Mutating a nanobody against a DUF1488 domain-containing protein

The target is a DUF1488 domain-containing protein from Alphaproteobacteria.

Target sequence: MAVAGGDYVHFVVEYGGKIEKCRVTETALLNRERMSRKDAGYAQLIAIFVRHRAEIEHLALAKLQRQGHSDRGVVVTTEDLNH

Starting nanobody, numbered sequentially along the chain: EVQLVESGGGLVQPGGSLRLSCAASGRISDPLLMAWYRQAPGKGRELVAGIMFSGNKLYADSVKGRFTISRDNAKNTLYLQMNSLRPEDTAVYYCVAFFPAVTSNPSDDDDENFYWGQGTLVTVSS

Computed backbone of the complex, before any changes:
């Protein structure tokens, strides 16, 4: 698998006593480690997420505090992770 | 493949205690969430307790102070200690695990990312 374009890594956090579904964009993950899309498949995207999990979860929780619960959950973007 | 097998259910009187276990097998490395859900007859599944990869624990309001979730990472086993049991705790209890997944399809965000055990019945009755 050569490239995963426009994808997300899905994860969950606990907020307000509930499990909240969240996503982080492929672009945010790739930029965090300065990788190009063509060099990362699904396994690599998961590995990047795991390496930065605590930071990504913290950002997701901060966004949930500002916007509240939603069915689609919070998306952690490049602006959030690489700011 | 991940397999989750629950045990420890049974019949207990109100006020009694039970300890549920969930043995995980297969190549399970690092779930983001392991949890207990329950389903009473004629009702939907509800979260009872969960433990996040971070170690953070969460509990449904109805079980706070009575139930304790824990995990033994060396044995890859999830536990639920249930004290002060009430008839309304009667349900099939399911062990659940969530792993991170890559997808481009937003509609894949439901139960498809969760692995479920077969369940263990808990009956609280005189």
């Amino acid at each position: 698998m050569a490239v995963a374009g426009g994808d997300y890594v899905h994860f969950v956090v606990e907020y307000g006593g509930k499990i909240e579904k969240c996503r982080v964009t492929e672009t945010a993950l790739l930029n965090r480690e300065r990788m190009s899309r063509k060099d990362a498949g699904y396994a690599q995207l998961i590995a990047i997420f795991v390496r930065h999990r605590a930071e990504i979860e913290h950002l997701a929780l901060a966004k949930l505090q500002r916007q509240g619960h939603s069915d689609r959950g919070v998306v952690v973007t490049t602006e959030d992770l690489n700011h | 493949e991940v397999q989750l097998v629950e045990s420890g259910g049974g019949l207990v009187q109100p006020g009694g205690s039970l300890r549920l276990s969930c043995a995980a097998s297969g190549r399970i490395s690092d779930p983001l969430l392991m949890a207990w859900y329950r389903q009473a007859p004629g009702k939907g599944r509800e979260l009872v307790a969960g433990i996040m990869f971070s170690g953070n624990k969460l509990y449904a309001d109805s079980v706070k102070g009575r139930f304790t979730i824990s995990r033994d990472n060396a044995k890859n086993t999830l536990y639920l200690q249930m004290n002060s049991l009430r008839p309304e705790d009667t349900a099939v209890y399911y062990c659940v695990a969530f792993f991170p997944a890559v997808t481009s399809n937003p509609s894949d965000d439901d139960d498809e990312n969760f692995y479920w055990g077969q369940g263990t019945l808990v009956t609280v009755s005189s």

All structures and binding changes described here are a computational model's predictions rather than experimental observations.

The first mutant changes M to Y at position 52 and S to W at 54 in the nanobody's CDR2 loop, along with P to T at 100 and V to M at 102 in CDR3. It is predicted to impair binding severely. In the starting design, M52 lies against target V12, V13 and E14, P100 meets target I46 and F49, and V102 nestles among target D7, Y42, L45 and I46. The mutant cannot be placed reliably on the target. Larger side chains may crowd the interface, but no single mutation can be blamed. The starting sequence remains the working design.

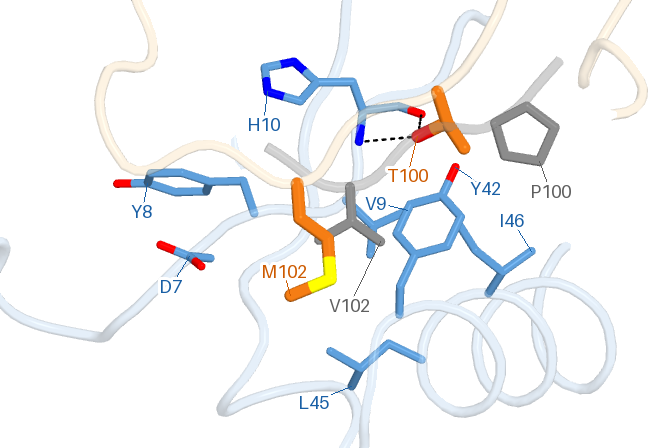
V to M at 102 and P to T at 100 near target D7, Y42, L45 and I46, with old side chains gray, new ones orange and target residues blue. Here and below, any dashes link polar atoms that lie close in one sampled model; the description keeps to bonds found in a majority of the models.

Changing D to E at position 109 in CDR3 is predicted to be tolerated, without benefit. The aspartate only grazes target H10, K21 and R72, and the longer glutamate finds no lasting partner. There seems to be little at stake here, and D109 stays.

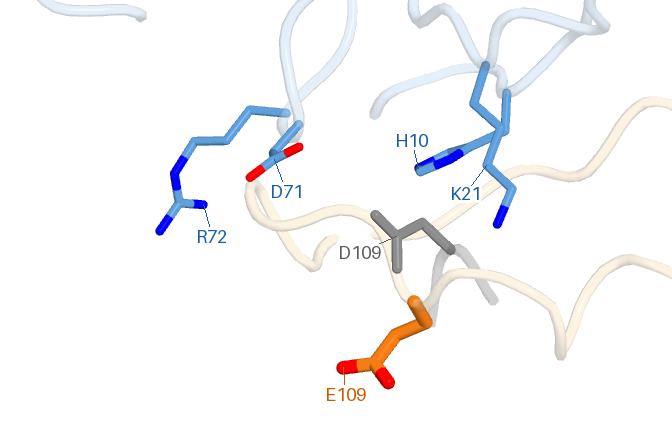
D to E at 109, with target H10, K21 and R72.

Next comes M to F at position 52 in CDR2, which is predicted to improve binding. Both side chains rest on the target strand formed by V12, V13 and E14. Since the partners are the same, the gain may come from a flat, rigid ring covering them better than flexible methionine does. F52 enters the working design.

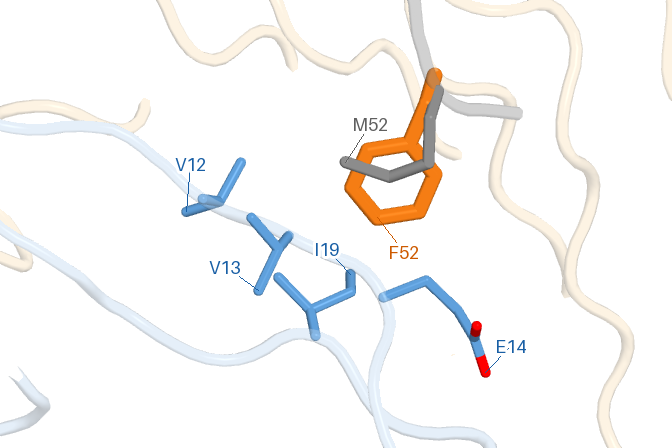
M to F at 52, with target V12, V13, E14 and I19.

For T to G at position 103 in CDR3, the predicted effect is positive. Threonine touches and hydrogen-bonds to target H10. Glycine gives up those contacts but preserves the backbone-to-backbone hydrogen bond with target Y8. Elsewhere, binder P106 gains contact with target R23, while binder D111 loses a salt bridge to target K21. The contacts alone do not explain the gain, although glycine's flexibility may let the loop settle more comfortably along the target strand. G103 is kept.

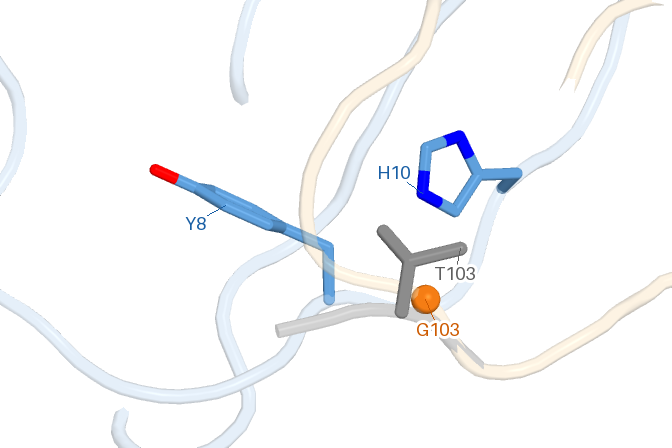
T to G at 103, beside target Y8 and H10.

Replacing A with T at position 101 in CDR3 is predicted to make little difference. Either residue pairs its backbone with that of target H10, a hydrogen bond that does not involve the side chain. The working design keeps alanine.

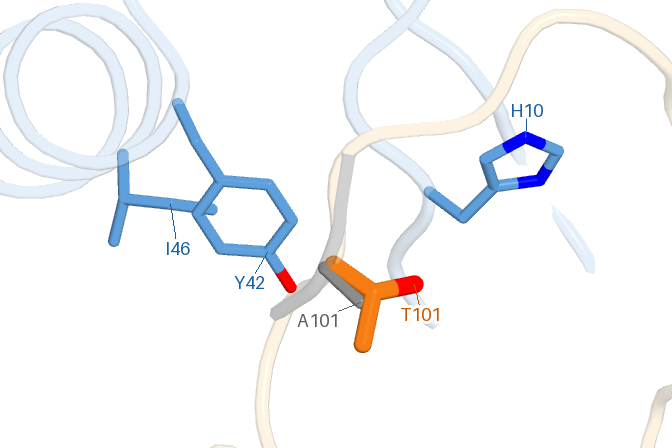
A to T at 101, with target H10, Y42 and I46.

Four CDR3 mutations follow together: F to T at position 98, A to S at 101, V to P at 102 and F to E at 114. The combination is predicted to be highly damaging, and no dependable bound structure emerges. In the working design, F98 covers target H10, F11 and V12, and F114 lies against target K21, so the mutant removes two contacting rings. It also puts proline, which restricts the backbone, between the residues that hydrogen-bond to target H10 and Y8. Any of these could contribute, and the set is dropped.

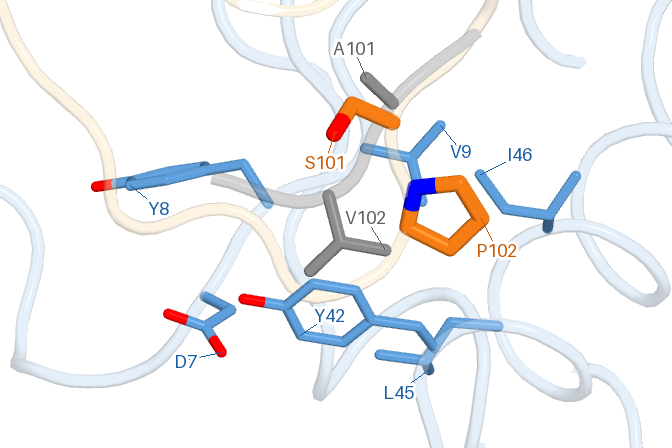
V to P at 102 and A to S at 101, overlaid on the working design's pose near target D7, Y8, Y42 and I46.

Another mutant combines I to T at position 28 in CDR1, L to V at 58 in CDR2, and N to S at 105 and N to G at 113 in CDR3. It is expected to help binding. Where L58 touches target E14 and K18, the more compact V58 also meets G17 and I19. S105 trades a faint contact with target H10 for a backbone hydrogen bond to target G6, while T28 and G113 have no stable partners. Binder D110 gains a backbone hydrogen bond to target K21, although P100 loses target I46 and P106 loses target R23. Positions 58 and 105 are plausible contributors, but neither is isolated. All four mutations are carried forward.

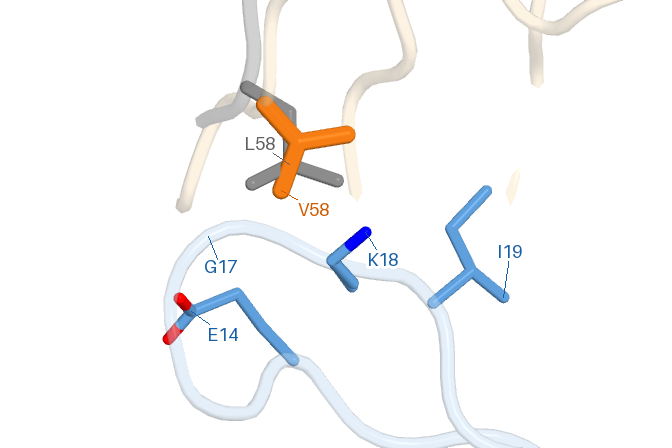
L to V at 58, with target E14, G17, K18 and I19.

With S to D at position 107 in CDR3, the predicted effect is neutral. Serine has no regular target contact, and aspartate merely brushes target R72. Target K21 gains a salt bridge with binder D111 while losing its hydrogen bond with binder D110, which may be an even trade. S107 is retained.

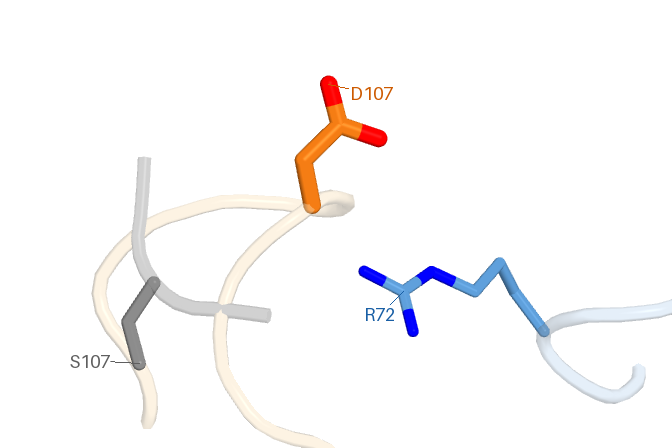
S to D at 107 near target R72, with the working design overlaid on the mutant's pose.

In CDR1, L to E at position 32 is predicted to be tolerated. Leucine touches target F11, F49 and R53, whereas glutamate moves to target V12 and sits near the like charge of target E57. Binder F53 and F98 also lose contacts. That looks unfavorable, but new contacts may compensate: binder P106, D111 and F114 engage target R23, K21 and V12, respectively. With no net gain, L32 stays.

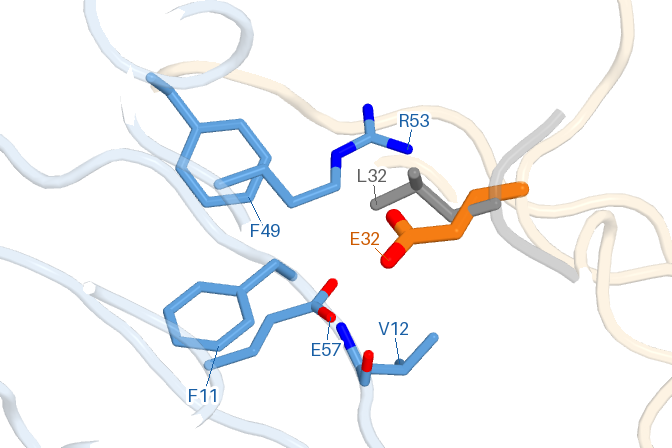
L to E at 32, with target F11, V12, F49, R53 and E57.

The next mutant changes L to M at position 33 in CDR1, N to Y at 56 in CDR2, and D to W at 110 and E to L at 112 in CDR3. It is expected to hurt binding. M33 still touches target V12 and I19, Y56 hydrogen-bonds to target E14, and L112 leans on target H10. W110 lies against target K21 but lacks the earlier backbone hydrogen bond. Meanwhile, binder F53 loses target R53 and V58 loses target I19. The added contacts may not repay these losses, or the removal of two acidic residues from a loop near a target lysine. None of the four is kept.

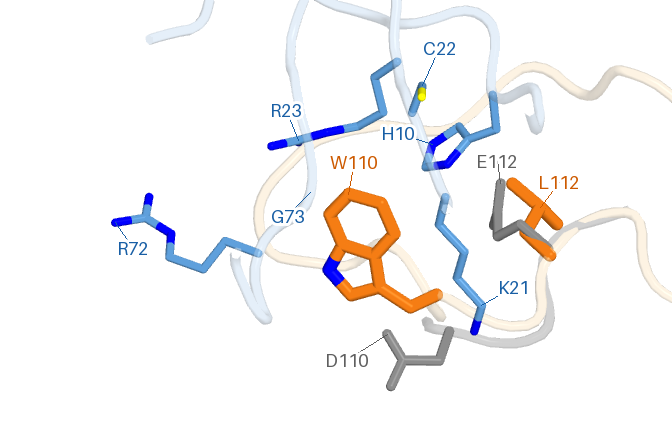
D to W at 110 and E to L at 112, with target H10, K21, R23 and R72.

Changing G to S at position 103 in CDR3 leaves predicted binding about the same. The backbone hydrogen bond to target Y8 persists, and serine adds contact with target H10. Binder P106 gains a hydrogen bond to target R23 as F53 loses target R53. A small side chain apparently fits here without offering an advantage, so glycine remains.

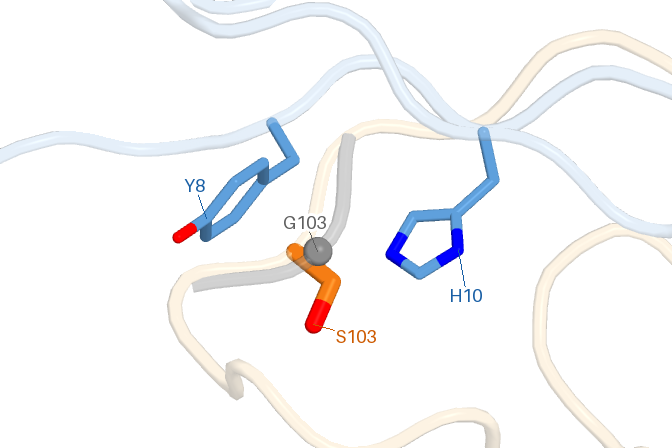
G to S at 103, beside target Y8 and H10.

For F to D at position 52 in CDR2, the predicted effect is strongly negative. The phenylalanine covers target V12, V13, E14 and I19, and with aspartate there is no trustworthy placement of the nanobody. A short, charged side chain probably suits this patch poorly, since it would shed water against mostly nonpolar residues while approaching the negative charge of target E14. F52 stays.

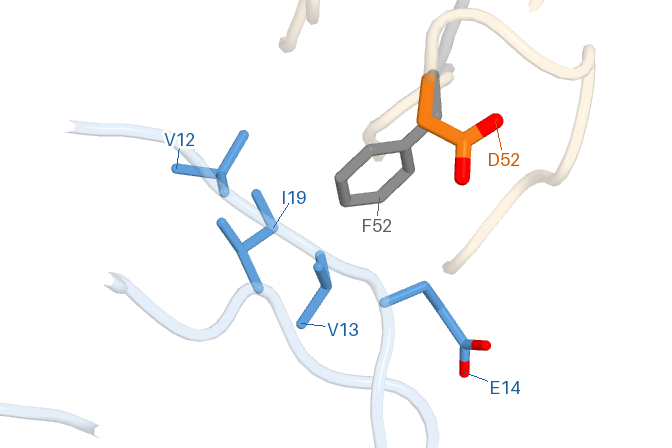
F to D at 52, overlaid on the working design's pose near target V12, V13, E14 and I19.

F to W at position 53 in CDR2 is then combined with three CDR3 mutations: V to K at 102, G to L at 103 and F to R at 114. Together they are predicted to impair binding greatly. W53 keeps target R53, and L103 keeps the backbone bond to target Y8. K102 forms salt bridges with target D7 and E26 but lacks valine's contact with target I46, and R114 puts a positive charge beside target K21. Binder F98 also loses target H10 and F11, and D110 loses its bond to target K21. Repulsion and poorer packing may outweigh the new salt bridges, though the causes cannot be separated. The working design is unchanged.

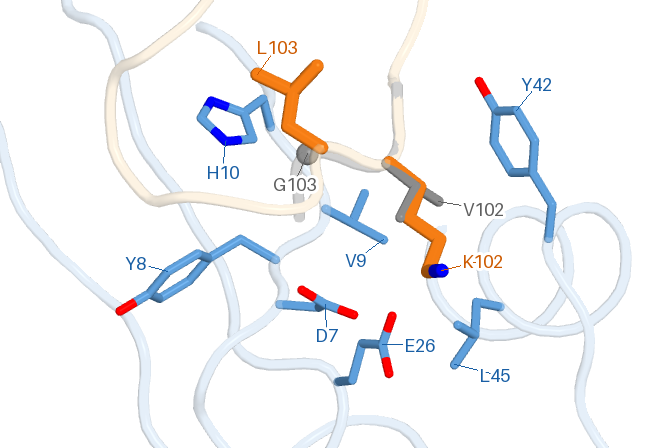
V to K at 102 and G to L at 103, with target D7, Y8, H10, E26, Y42 and L45.

A to T at position 101 returns, now in a working design carrying T28, V58, S105 and G113, and is predicted to be advantageous. Its backbone bond to target H10 is unchanged, but its neighbors shift. Binder P100 regains target I46 and S105 hydrogen-bonds to target R23, while F98 loses target H10 and F114 loses target K21. The branched threonine may adjust the shape of CDR3. Because the same mutation is neutral in the earlier design, its value appears to depend on the surrounding sequence. T101 is adopted.

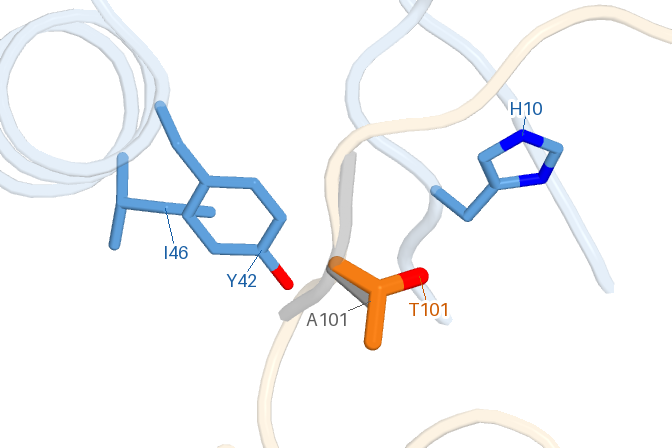
A to T at 101, shown with target H10, Y42 and I46.

The following mutant pairs N to S at position 56 in CDR2 with three reversions: V to L at 58, T to A at 101 and S to N at 105. The predicted effect is negative. S56 gives up contact with target E14, and L58 touches only E14, losing target G17, K18 and I19. N105 hydrogen-bonds to target Y8 instead of R23. Binder F52, P100 and G103 also lose contacts with target I19, I46 and H10, respectively. The fit seems to loosen in both loops, and the mutant is set aside.

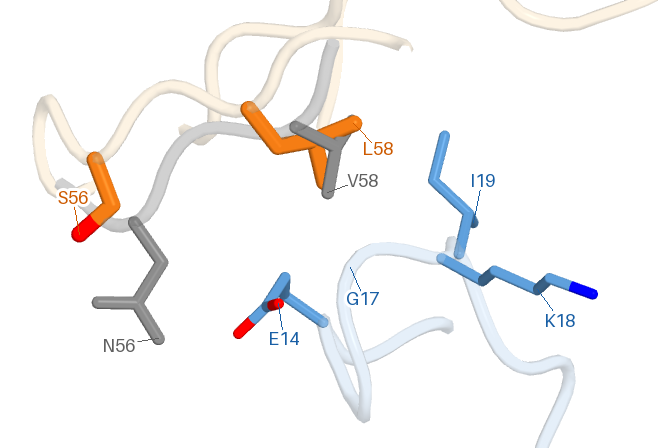
V to L at 58 and N to S at 56, with target E14, G17, K18 and I19.

P to L at position 100 in CDR3 is predicted to be damaging. Leucine keeps proline's contacts with target I46 and F49 and also reaches target F11. However, binder L32 loses target F11 and F49, and F53 loses target R53. Despite some new contacts elsewhere, the longer side chain may win its place by displacing its neighbors. P100 is retained.

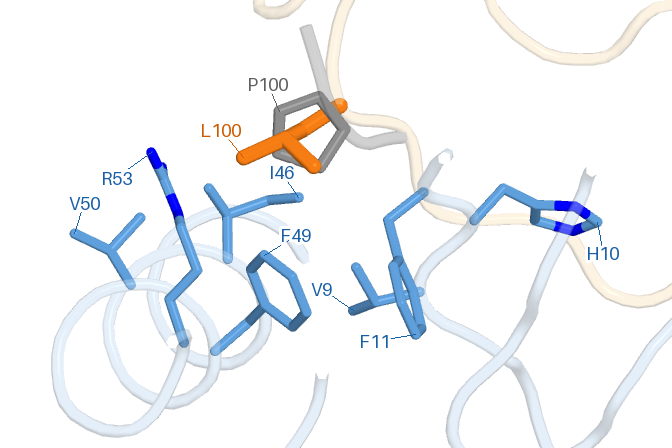
P to L at 100, with target F11, I46, F49 and R53.

S to D at position 107 is tried again, with T101 now present, and is expected neither to help nor to hurt. Serine has no persistent partner, and aspartate only skims target H10. This part of CDR3 seems peripheral in both designs, and serine stays.

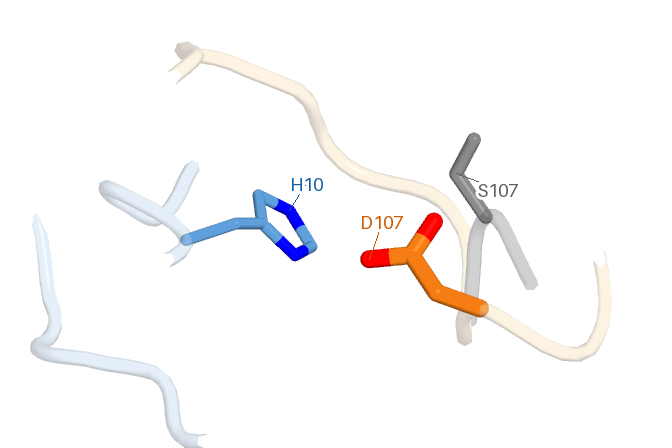
S to D at 107, near target H10.

In CDR2, S to T at position 54 is predicted to impair binding. Serine makes no sustained contact, while threonine comes just within reach of target R53 and E57. Such faint contacts do not explain the cost of one added methyl group. The working design keeps S54.

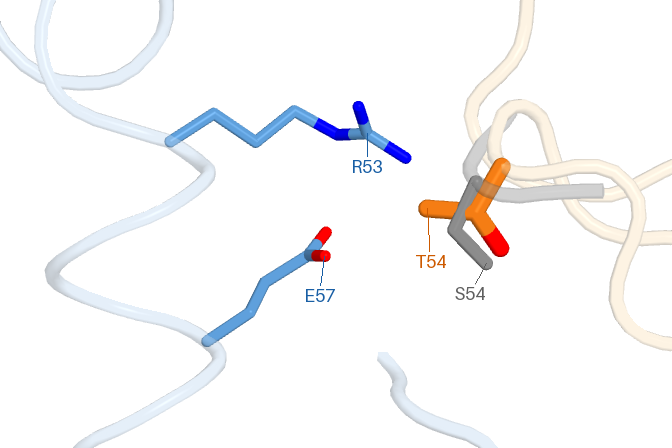
S to T at 54, with target R53 and E57.

Replacing P with V at position 100 in CDR3 is expected to hurt binding. Valine holds on to target F49 but loses I46. As with leucine, binder L32 leaves target F11 and F49, and F53 leaves target R53. Since two hydrophobic replacements of different sizes bring these same losses, bulk alone is an unlikely cause. Proline's ring may hold the loop in a shape that lets its neighbors reach the target, and it stays.

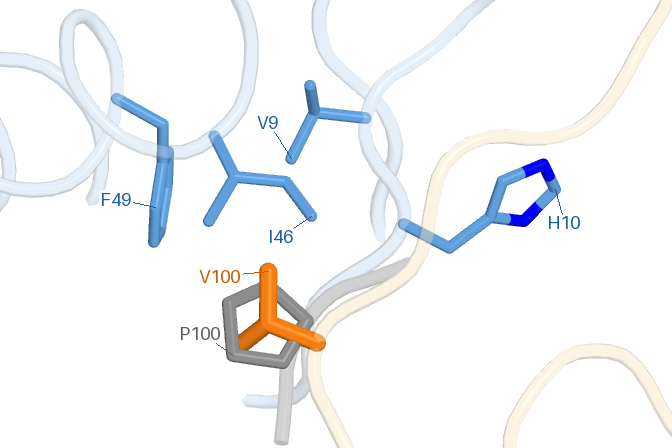
P to V at 100, with target V9, H10, I46 and F49.

The best design overall carries I to T at position 28, M to F at 52, L to V at 58, A to T at 101, T to G at 103, N to S at 105 and N to G at 113. Together these are predicted to improve binding greatly over the start, with a confidently modelled interface.

Final nanobody: EVQLVESGGGLVQPGGSLRLSCAASGRTSDPLLMAWYRQAPGKGRELVAGIFFSGNKVYADSVKGRFTISRDNAKNTLYLQMNSLRPEDTAVYYCVAFFPTVGSSPSDDDDEGFYWGQGTLVTVSS

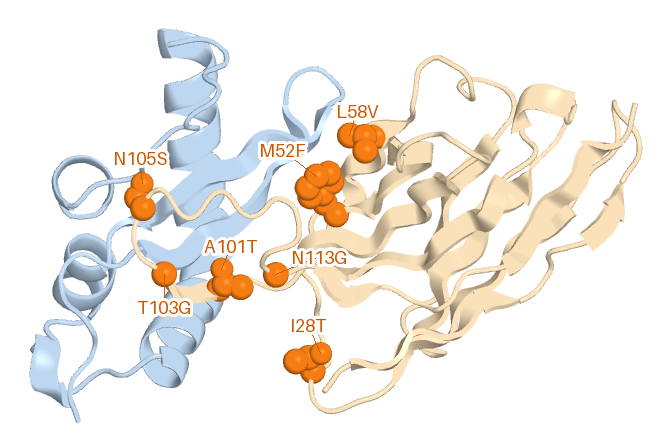
The whole final complex, with the target pale blue, the nanobody pale orange and side chains that differ from the start as orange spheres.

The predictions favor a binder that covers the target's strands around V12, E14 and I19 with nonpolar side chains. Phenylalanine at binder position 52 has the clearest support, and aspartate there is strongly disfavored. Binder L33, framework residue L47, F98 and a compact valine at 58 extend this cover, though the evidence for V58 comes only from combined mutations.

Against the target's helical residues Y42, L45, I46, F49 and R53, the favored arrangement has proline at binder position 100 and a modest hydrophobic side chain, valine, at 102, supported by L32 and F53. Positions 101 and 103 pair their backbones with target H10 and Y8. Threonine is preferred at 101 in the later sequence, and 103 does best with a very small residue, glycine or serine. Polar contacts complete the modelled interface, with binder S105 hydrogen-bonding to target R23 and D110 forming a salt bridge with target K21.

The predictions argue against exchanging P100 for leucine or valine, or S54 for threonine. Less directly, they disfavor proline or lysine at 102, loss of the ring at 98 and positive charge near target K21. An added contact is no guarantee of better predicted binding, especially when neighboring residues lose theirs.